The target is an Smr domain-containing protein from the Bacteroidota/Chlorobiota group, and the sequence used may be a single domain of it. Its binding site spans a helical stretch, a strand and nearby loops, and mixes acidic side chains with leucines, threonines and a tryptophan.

Target sequence: MLRRPTLTDDGRAVTLDLHGARIAEAEHLARRAAQEASGAGRSTLRIVHGASTTDWDGGNRTVKTALLDLLDSGALDAWVASEHLTEGAMLLGLSASGAPDRRRLTIGDL

Starting minibinder, 91 residues: DKFVKGFLELFVDKGNVKEAKKFAKELFKLLKKNGVSKVDIDRVMHILKKAVEHIKAGKVSEKAMLRAAKKILPILQKYGVKARGNSLVDQ

Modelled complex:
């Protein structure tokens, strides 16, 4: 079975699982998820990118390092107020921009 | 904050690759000595790698370096690691 990115939304927190995503797709989905989750009034966005061995002298880009680059560039600042990292995921505190939307987000909204 | 000011002096005012790399290596050693988690070390070191790349490329930006310093500082505070951006102090 071919793995695809998924999104779940419980009305408070959104989880974006980037399993199977290529880097460009992951960057797009992360940006869109931050925008949509913030606009829907969610408190957090959890992005699952999997554990990786980090070699800060290494040259290979991964989904994890691409997402860190995205955060560091300021590209997500309109929607993301804080970050908390774990080995396999990053938890982003969102700058919610509106009242909570009762409609649950799906991957198709990205 | 003295870390942020010193970081800008090192990465923006001086902008010397050799000195920036030396600082990164010394900070790595200090983080390990203080038991900083792998996740947090990796975050700091990734930020430092990108900051050095900015110097190498001649793309020194005070805004970008301020942002980098402000992301590193809370990690240092979490573990009680004392550092000035142009020198390091053991806790």
């Amino acid at each position: 079975m071919l793995r695809r990115p998924t999104l779940t939304d419980d009305g408070r927190a959104v989880t974006l699982d980037l399993h199977g995503a290529r880097i460009a797709e992951a960057e797009h989905l992360a940006r869109r998820a931050a925008q949509e989750a913030s606009g829907a009034g969610r408190s957090t966005l959890r992005i699952v990118h999997g554990a990786s061995t980090t070699d800060w002298d290494g040259g290979n880009r991964t989904v994890k390092t691409a997402l860190l680059d995205l955060l560091d560039s300021g590209a997500l600042d309109a929607w993301v107020a804080s970050e908390h990292l774990t080995e396999g995921a990053m938890l982003l505190g969102l700058s919610a921009s509106g009242a909570p939307d009762r409609r649950r987000l799906t991957i198709g909204d990205l | 904050d003295k870390f942020v000011k010193g970081f800008l002096e090192l990465f923006v005012d001086k902008g010397n690759v050799k000195e920036a790399k030396k600082f990164a290596k010394e900070l790595f050693k200090l983080l390990k000595k203080n038991g900083v988690s792998k996740v947090d070390i990796d975050r700091v070191m990734h930020i430092l790698k990108k900051a050095v790349e900015h110097i190498k490329a001649g793309k020194v930006s005070e805004k970008a370096m301020l942002r980098a310093a402000k992301k590193i500082l809370p990690i240092l505070q979490k573990y009680g690691v004392k550092a000035r951006g142009n020198s390091l102090v053991d806790q």

All structures here are computed, and each mutation's effect is inferred from a prediction rather than measured. Each design modifies the best one so far, called the parent.

In the starting model, binder helix 3 supplies most of the interface through V39, D42, R43, M45, H46 and K50. Helix 4 adds R67 and K71.

Design 1 makes I47K in binder helix 3, where the isoleucine only grazes target D72. The modeled complex suggests that the mutation greatly loosens binding, and the binder has no reliable placement. A lysine near an aspartate looks reasonable, so the contacts do not explain this. The isoleucine may support the binder's own packing.

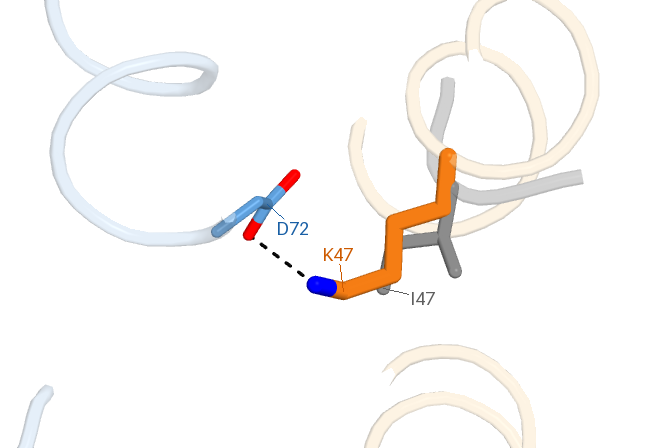
Binder I47K beside target D72, with the old side chain in gray, the new one in orange and target residues in blue. Each close-up shows one of several predicted models, with close polar atoms joined by dashes; a bond that most other predictions lack is treated as absent in the text.

Design 2 makes R43M in helix 3. The arginine lies against target L68 and L85 and forms salt bridges with D72 and E83. With methionine, the binder is expected to bind far less tightly, and no dependable complex emerges. Methionine could suit the leucines, but it cannot pair with the acids, which is a likely cause.

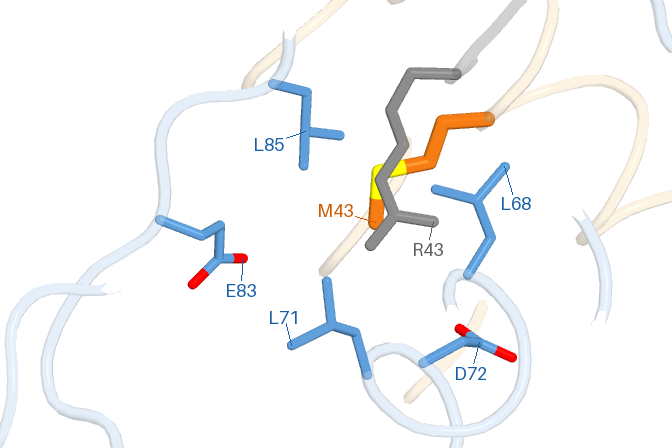
Binder R43M with target L68, L71, D72, E83 and L85.

Design 3 makes R43K, placing lysine among the same target leucines and acids. If the binder takes on this mutation, its engagement will likely be severely impaired. Its position on the target becomes uncertain. Positive charge alone seems insufficient, perhaps because lysine lacks arginine's reach and its broad, hydrogen-bonding guanidinium group.

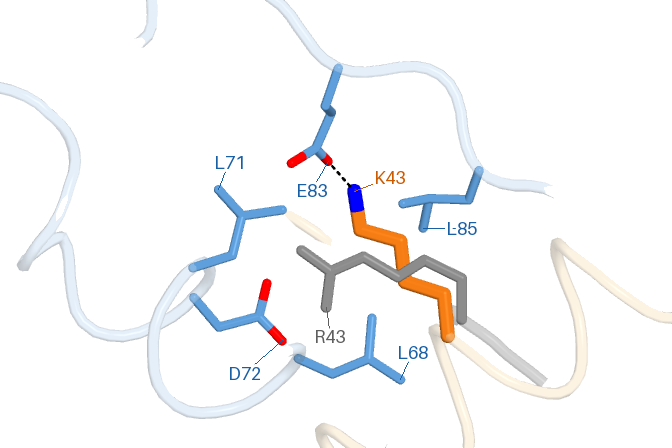
Binder R43K with target L68, L71, D72, E83 and L85.

Design 4 combines F28M and R43A. Binder F28, in helix 2, brushes target W56, while R43 bridges target D72 and E83. The predicted complex appears much less stable than the parent's and has no trustworthy arrangement. Removing the arginine side chain could account for this, though the mutations are not tested separately.

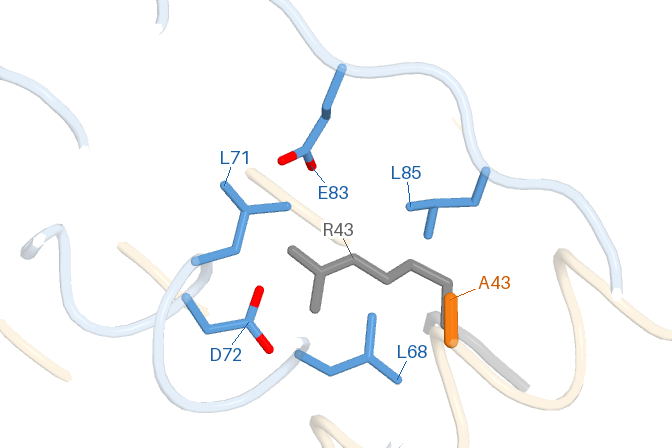
Binder R43A with target L68, L71, D72, E83 and L85.

Design 5 makes F28R, replacing the phenylalanine at the edge of target W56. This is predicted to be an affinity-enhancing change, and the design becomes the parent. R28 forms a salt bridge with target D55, and binder K21, A24 and V52 now rest against W56. The charge pair may draw this target loop closer, letting the binder cover more of the tryptophan.

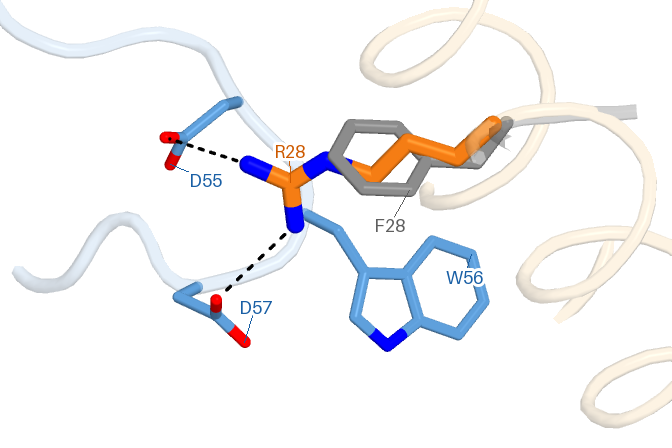
Binder F28R with target D55, W56 and D57.

Design 6 makes D42N in helix 3, where the parent's aspartate has only marginal contact with target T54 and D55. The target is expected to find this binder a looser partner. N42 still skims T54, but the bridge from binder R28 to target D55 disappears. The aspartate's charge may help position R28, even though it contributes little direct contact.

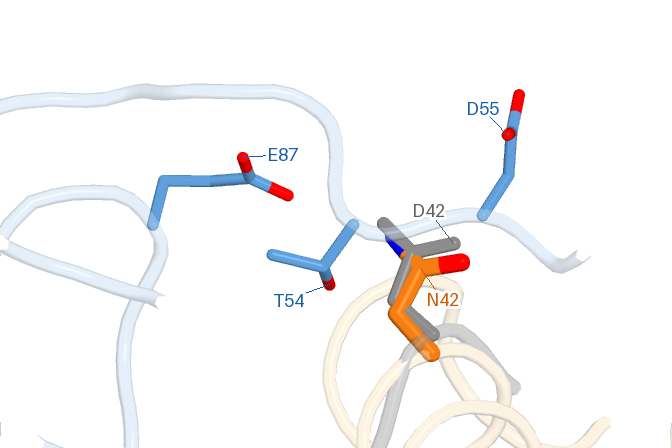
Binder D42N with target T54, D55 and E87.

Design 7 pairs the reversion R28F with L66K. Binder R28 bridges to target D55, and L66, in helix 4, has no lasting target contact. The model suggests that the pair loosens binding. F28 lies against target W56, but binder K21, A24 and V52 lose their hold on that ring, and K66 finds no consistent partner. This fits an undoing of the F28R gain, although L66K may contribute.

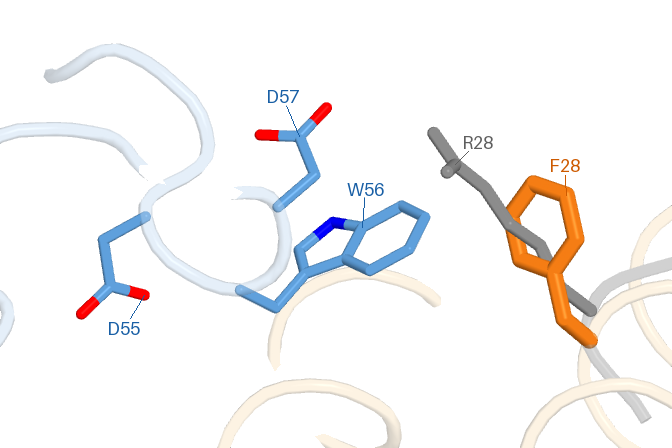
Binder R28F with target D55, W56 and D57.

Design 8 makes R43K in the parent carrying F28R, where R43 still contacts target L68, L85, D72 and E83. The binder is expected to bind much less tightly, with no convincing bound arrangement. The added contacts around target W56 apparently cannot compensate for losing this arginine.

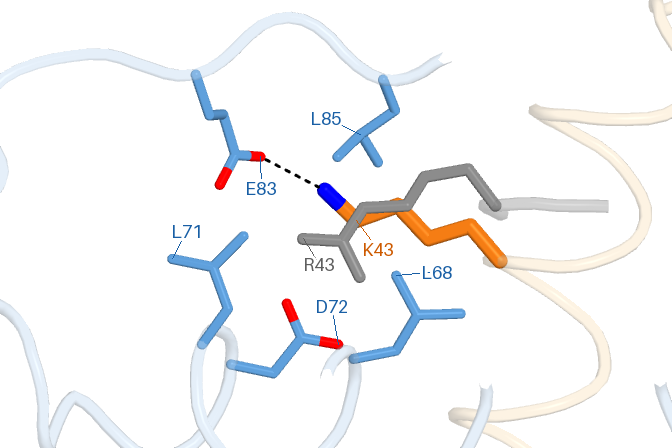
Binder R43K near target L68, L71, D72, E83 and L85.

Design 9 combines K25M and K71M. Binder K25, in helix 2, grazes target W56, while K71, in helix 4, lies against target D72 and forms salt bridges with D72 and E83. Engagement is predicted to be strongly impaired. M25 settles against W56 as binder K21 leaves it, and M71 still touches D72 but makes no salt bridges. Lost charge pairing at position 71 is a plausible cause, though K25M may share responsibility.

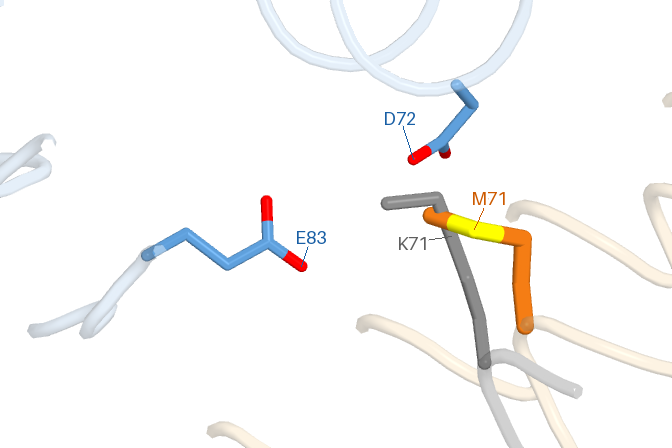
Binder K71M with target D72 and E83.

Design 10 makes R67H in helix 4. The arginine hydrogen-bonds to the backbone of target L71 and D72, rests on D72 and forms a salt bridge with D77. With histidine, the modeled complex appears far less stable. H67 keeps the D72 contacts but loses L71 and D77, and the bridge from binder R28 to target D55 also goes. Being shorter and mostly neutral, histidine probably cannot serve both the backbone and the acid.

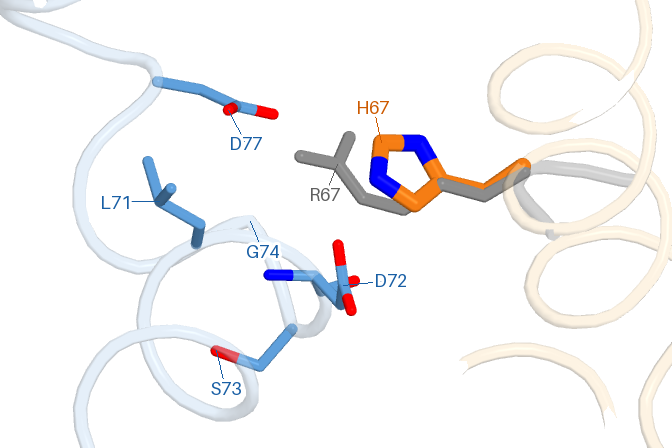
Binder R67H with target L71, D72, S73, G74 and D77.

Design 11 makes H46Y in helix 3, where histidine sits against target T65 and L68 and hydrogen-bonds to D69. The mutation is predicted to enhance affinity and joins F28R in the parent. Y46 retains those interactions and adds packing against target T54 and D69. The larger ring probably fills the space better while still offering a hydrogen bond. The gain comes despite loss of the bridge from binder R28 to target D55.

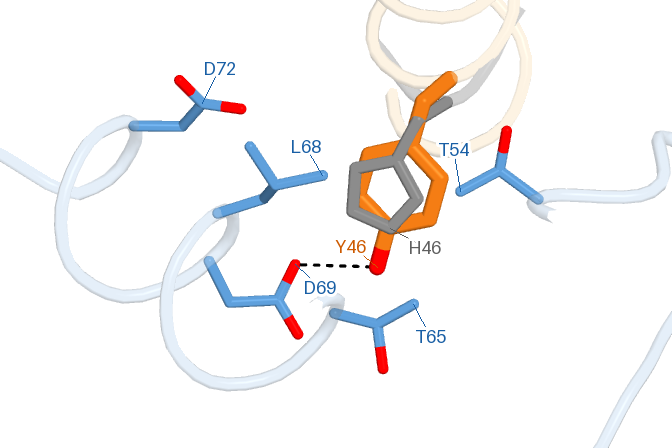
Binder H46Y with target T54, T65, L68, D69 and D72.

Design 12 makes R43V, replacing the arginine that covers target L68 and L85 and pairs with D72 and E83. The target is expected to find this a far looser partner, and the binder cannot be placed with confidence. Short, uncharged valine presumably falls short of the acids, and its branched shape is also a poor fit for a helix.

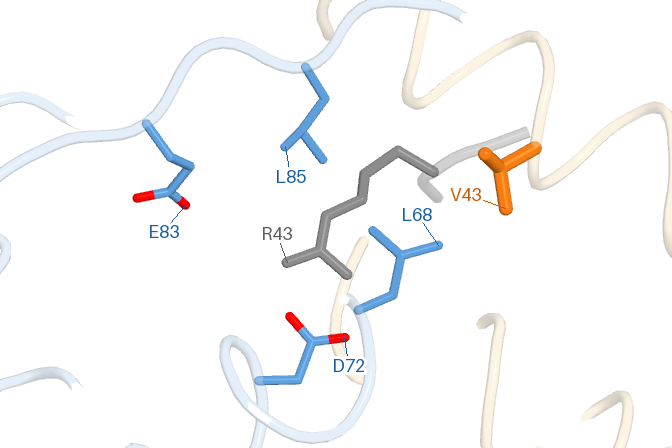
Binder R43V with target L68, D72, E83 and L85.

Design 13 makes R67K. In this parent, R67 hydrogen-bonds to the backbone of target L71 and D72, touches D72 and S73, and pairs with D77. The modeled complex suggests much looser binding. K67 keeps only the D77 salt bridge, which implies that arginine's backbone hydrogen bonds and packing matter in addition to its charge.

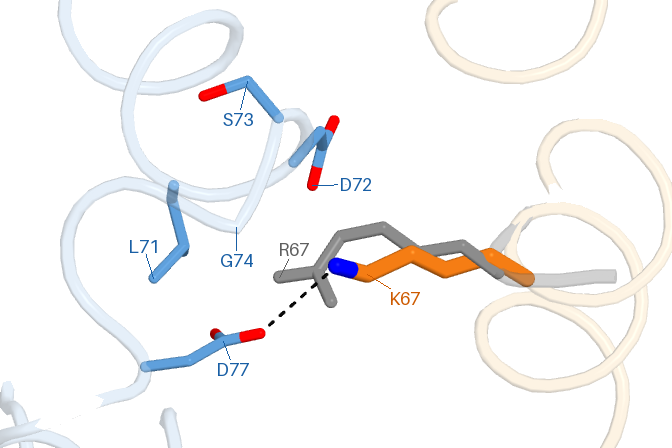
Binder R67K with target L71, D72, S73, G74 and D77.

Design 14 combines P74V in binder helix 4 with G85P in helix 5. Neither original residue is in sustained contact with the target. With both mutations, the binder is expected to bind more tightly, and both are carried forward. The new residues make no sustained contact either, so the interface offers no direct explanation. Removing a proline might regularize helix 4, and replacing glycine with proline might stiffen the chain, but neither effect is isolated.

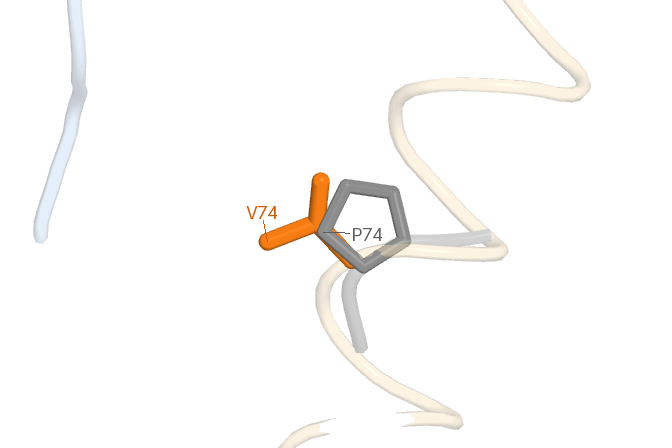
Binder P74V, with no target residue near enough to be drawn.

Design 15 makes R67K in this new parent, whose arginine holds the backbone of target L71 and D72 and the side chain of D77. Engagement is predicted to be impaired. K67 pairs with D77 and touches D72, but the backbone hydrogen bonds vanish, as does the packing of binder K71 against D72. The penalty is milder than in design 13, possibly because K67 keeps some packing here.

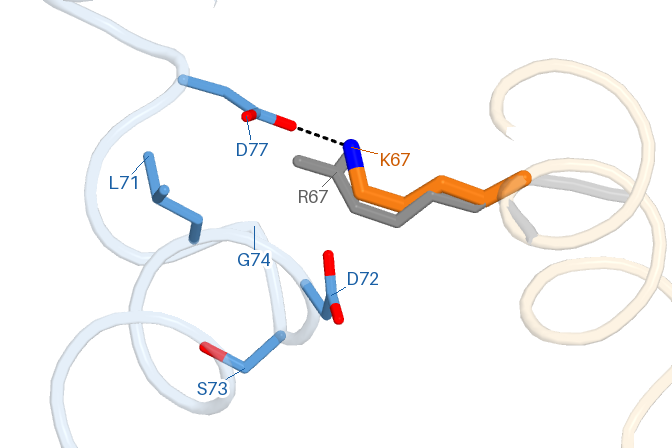
Binder R67K near target L71, D72, S73, G74 and D77.

Design 16 makes R67H in the same parent, again replacing the arginine that links target L71, D72 and D77. The computed complex appears much less stable. H67 touches D72 and bonds to its backbone, but misses L71 and D77, and binder K71 no longer packs against D72. Histidine and lysine each seem to perform only part of arginine's job.

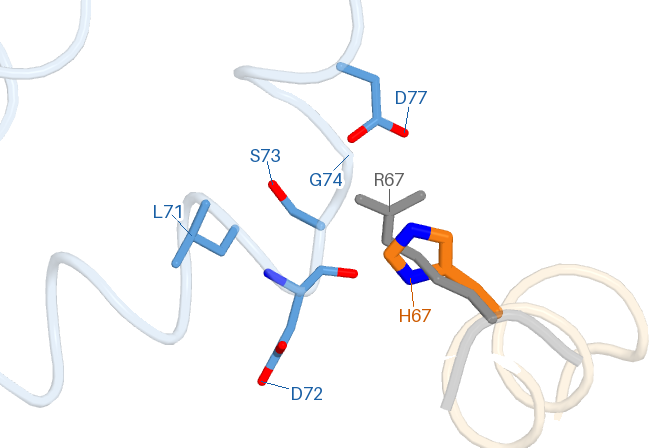
Binder R67H near target L71, D72, S73, G74 and D77.

Design 17 combines V39K and R67K. Binder V39, in helix 3, nestles against target L85, T86 and E87, while R67 engages target L71, D72 and D77. The pair is predicted to reduce affinity sharply, leaving no well-defined binding mode. R67K alone is less damaging in this parent, so V39K probably adds to the loss. A long, charged side chain may fit poorly against the strand, even with E87 nearby.

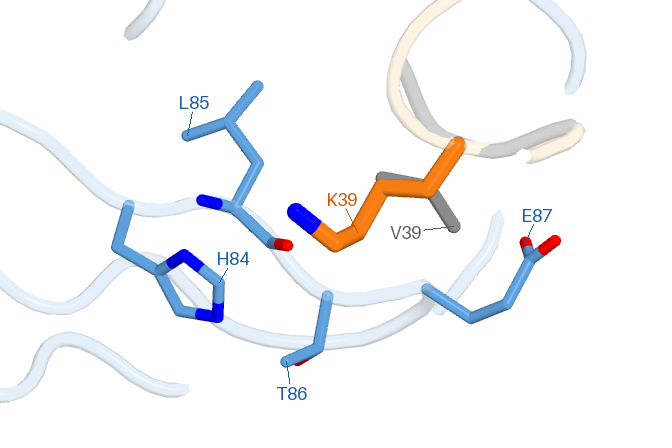
Binder V39K laid onto the earlier design's pose, with target H84, L85, T86 and E87.

Design 18 makes K71R, where the lysine rests on target D72 and pairs with D72 and E83. The target is expected to find this binder a much looser partner. Yet R71 keeps the salt bridges, adds another to target D77, and both touches target L71 and hydrogen-bonds to its backbone. Binder R67 also gains contact with target S73 and G74. These contacts do not explain the loss, though the arginines may compete for L71 and D77.

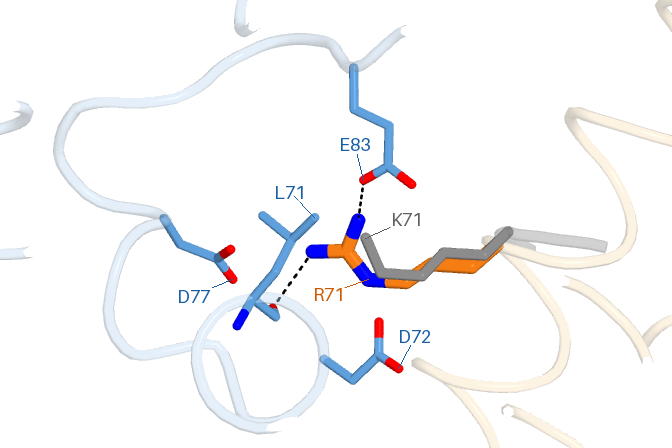
Binder K71R with target L71, D72, D77 and E83.

The best overall is design 14, which carries F28R, H46Y, P74V and G85P. It is predicted to bind far better than the starting binder, and its interface is modeled with confidence.

Final sequence: DKFVKGFLELFVDKGNVKEAKKFAKELRKLLKKNGVSKVDIDRVMYILKKAVEHIKAGKVSEKAMLRAAKKILVILQKYGVKARPNSLVDQ

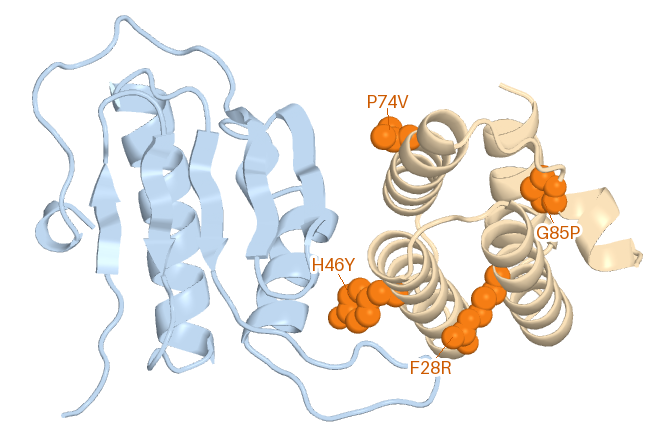
The final complex, with the target in pale blue, the binder in pale orange and side chains that differ from the start as orange spheres.

The predictions favor a binder that meets the target's acidic patch with particular basic side chains. Arginine at binder position 43 covers target L68 and L85 while pairing with D72 and E83. Arginine at 67 joins target D77 to the backbone of L71 and D72. Lysine at 71 pairs with target D72 and E83. Binder K50 adds a salt bridge to target D69, though it is never varied.

Around these charges, the models favor valine at binder position 39, against the target strand, and tyrosine at 46, which combines broad packing with a hydrogen bond to target D69. Binder A24, M45, K49 and V52 surround target W56. Arginine is preferred to phenylalanine at 28 and aspartate to asparagine at 42, although both comparisons precede H46Y and the R28 salt bridge is absent from the final interface. Away from the site, V74 and P85 are favored as a pair.

The predictions argue against replacing binder R43 or R67, putting lysine at 47 and probably at 39, and combining K25M with K71M. They also disfavor exchanging lysine and arginine at 43, 67 or 71, where the target appears to select for side-chain shape and hydrogen-bond geometry as well as charge.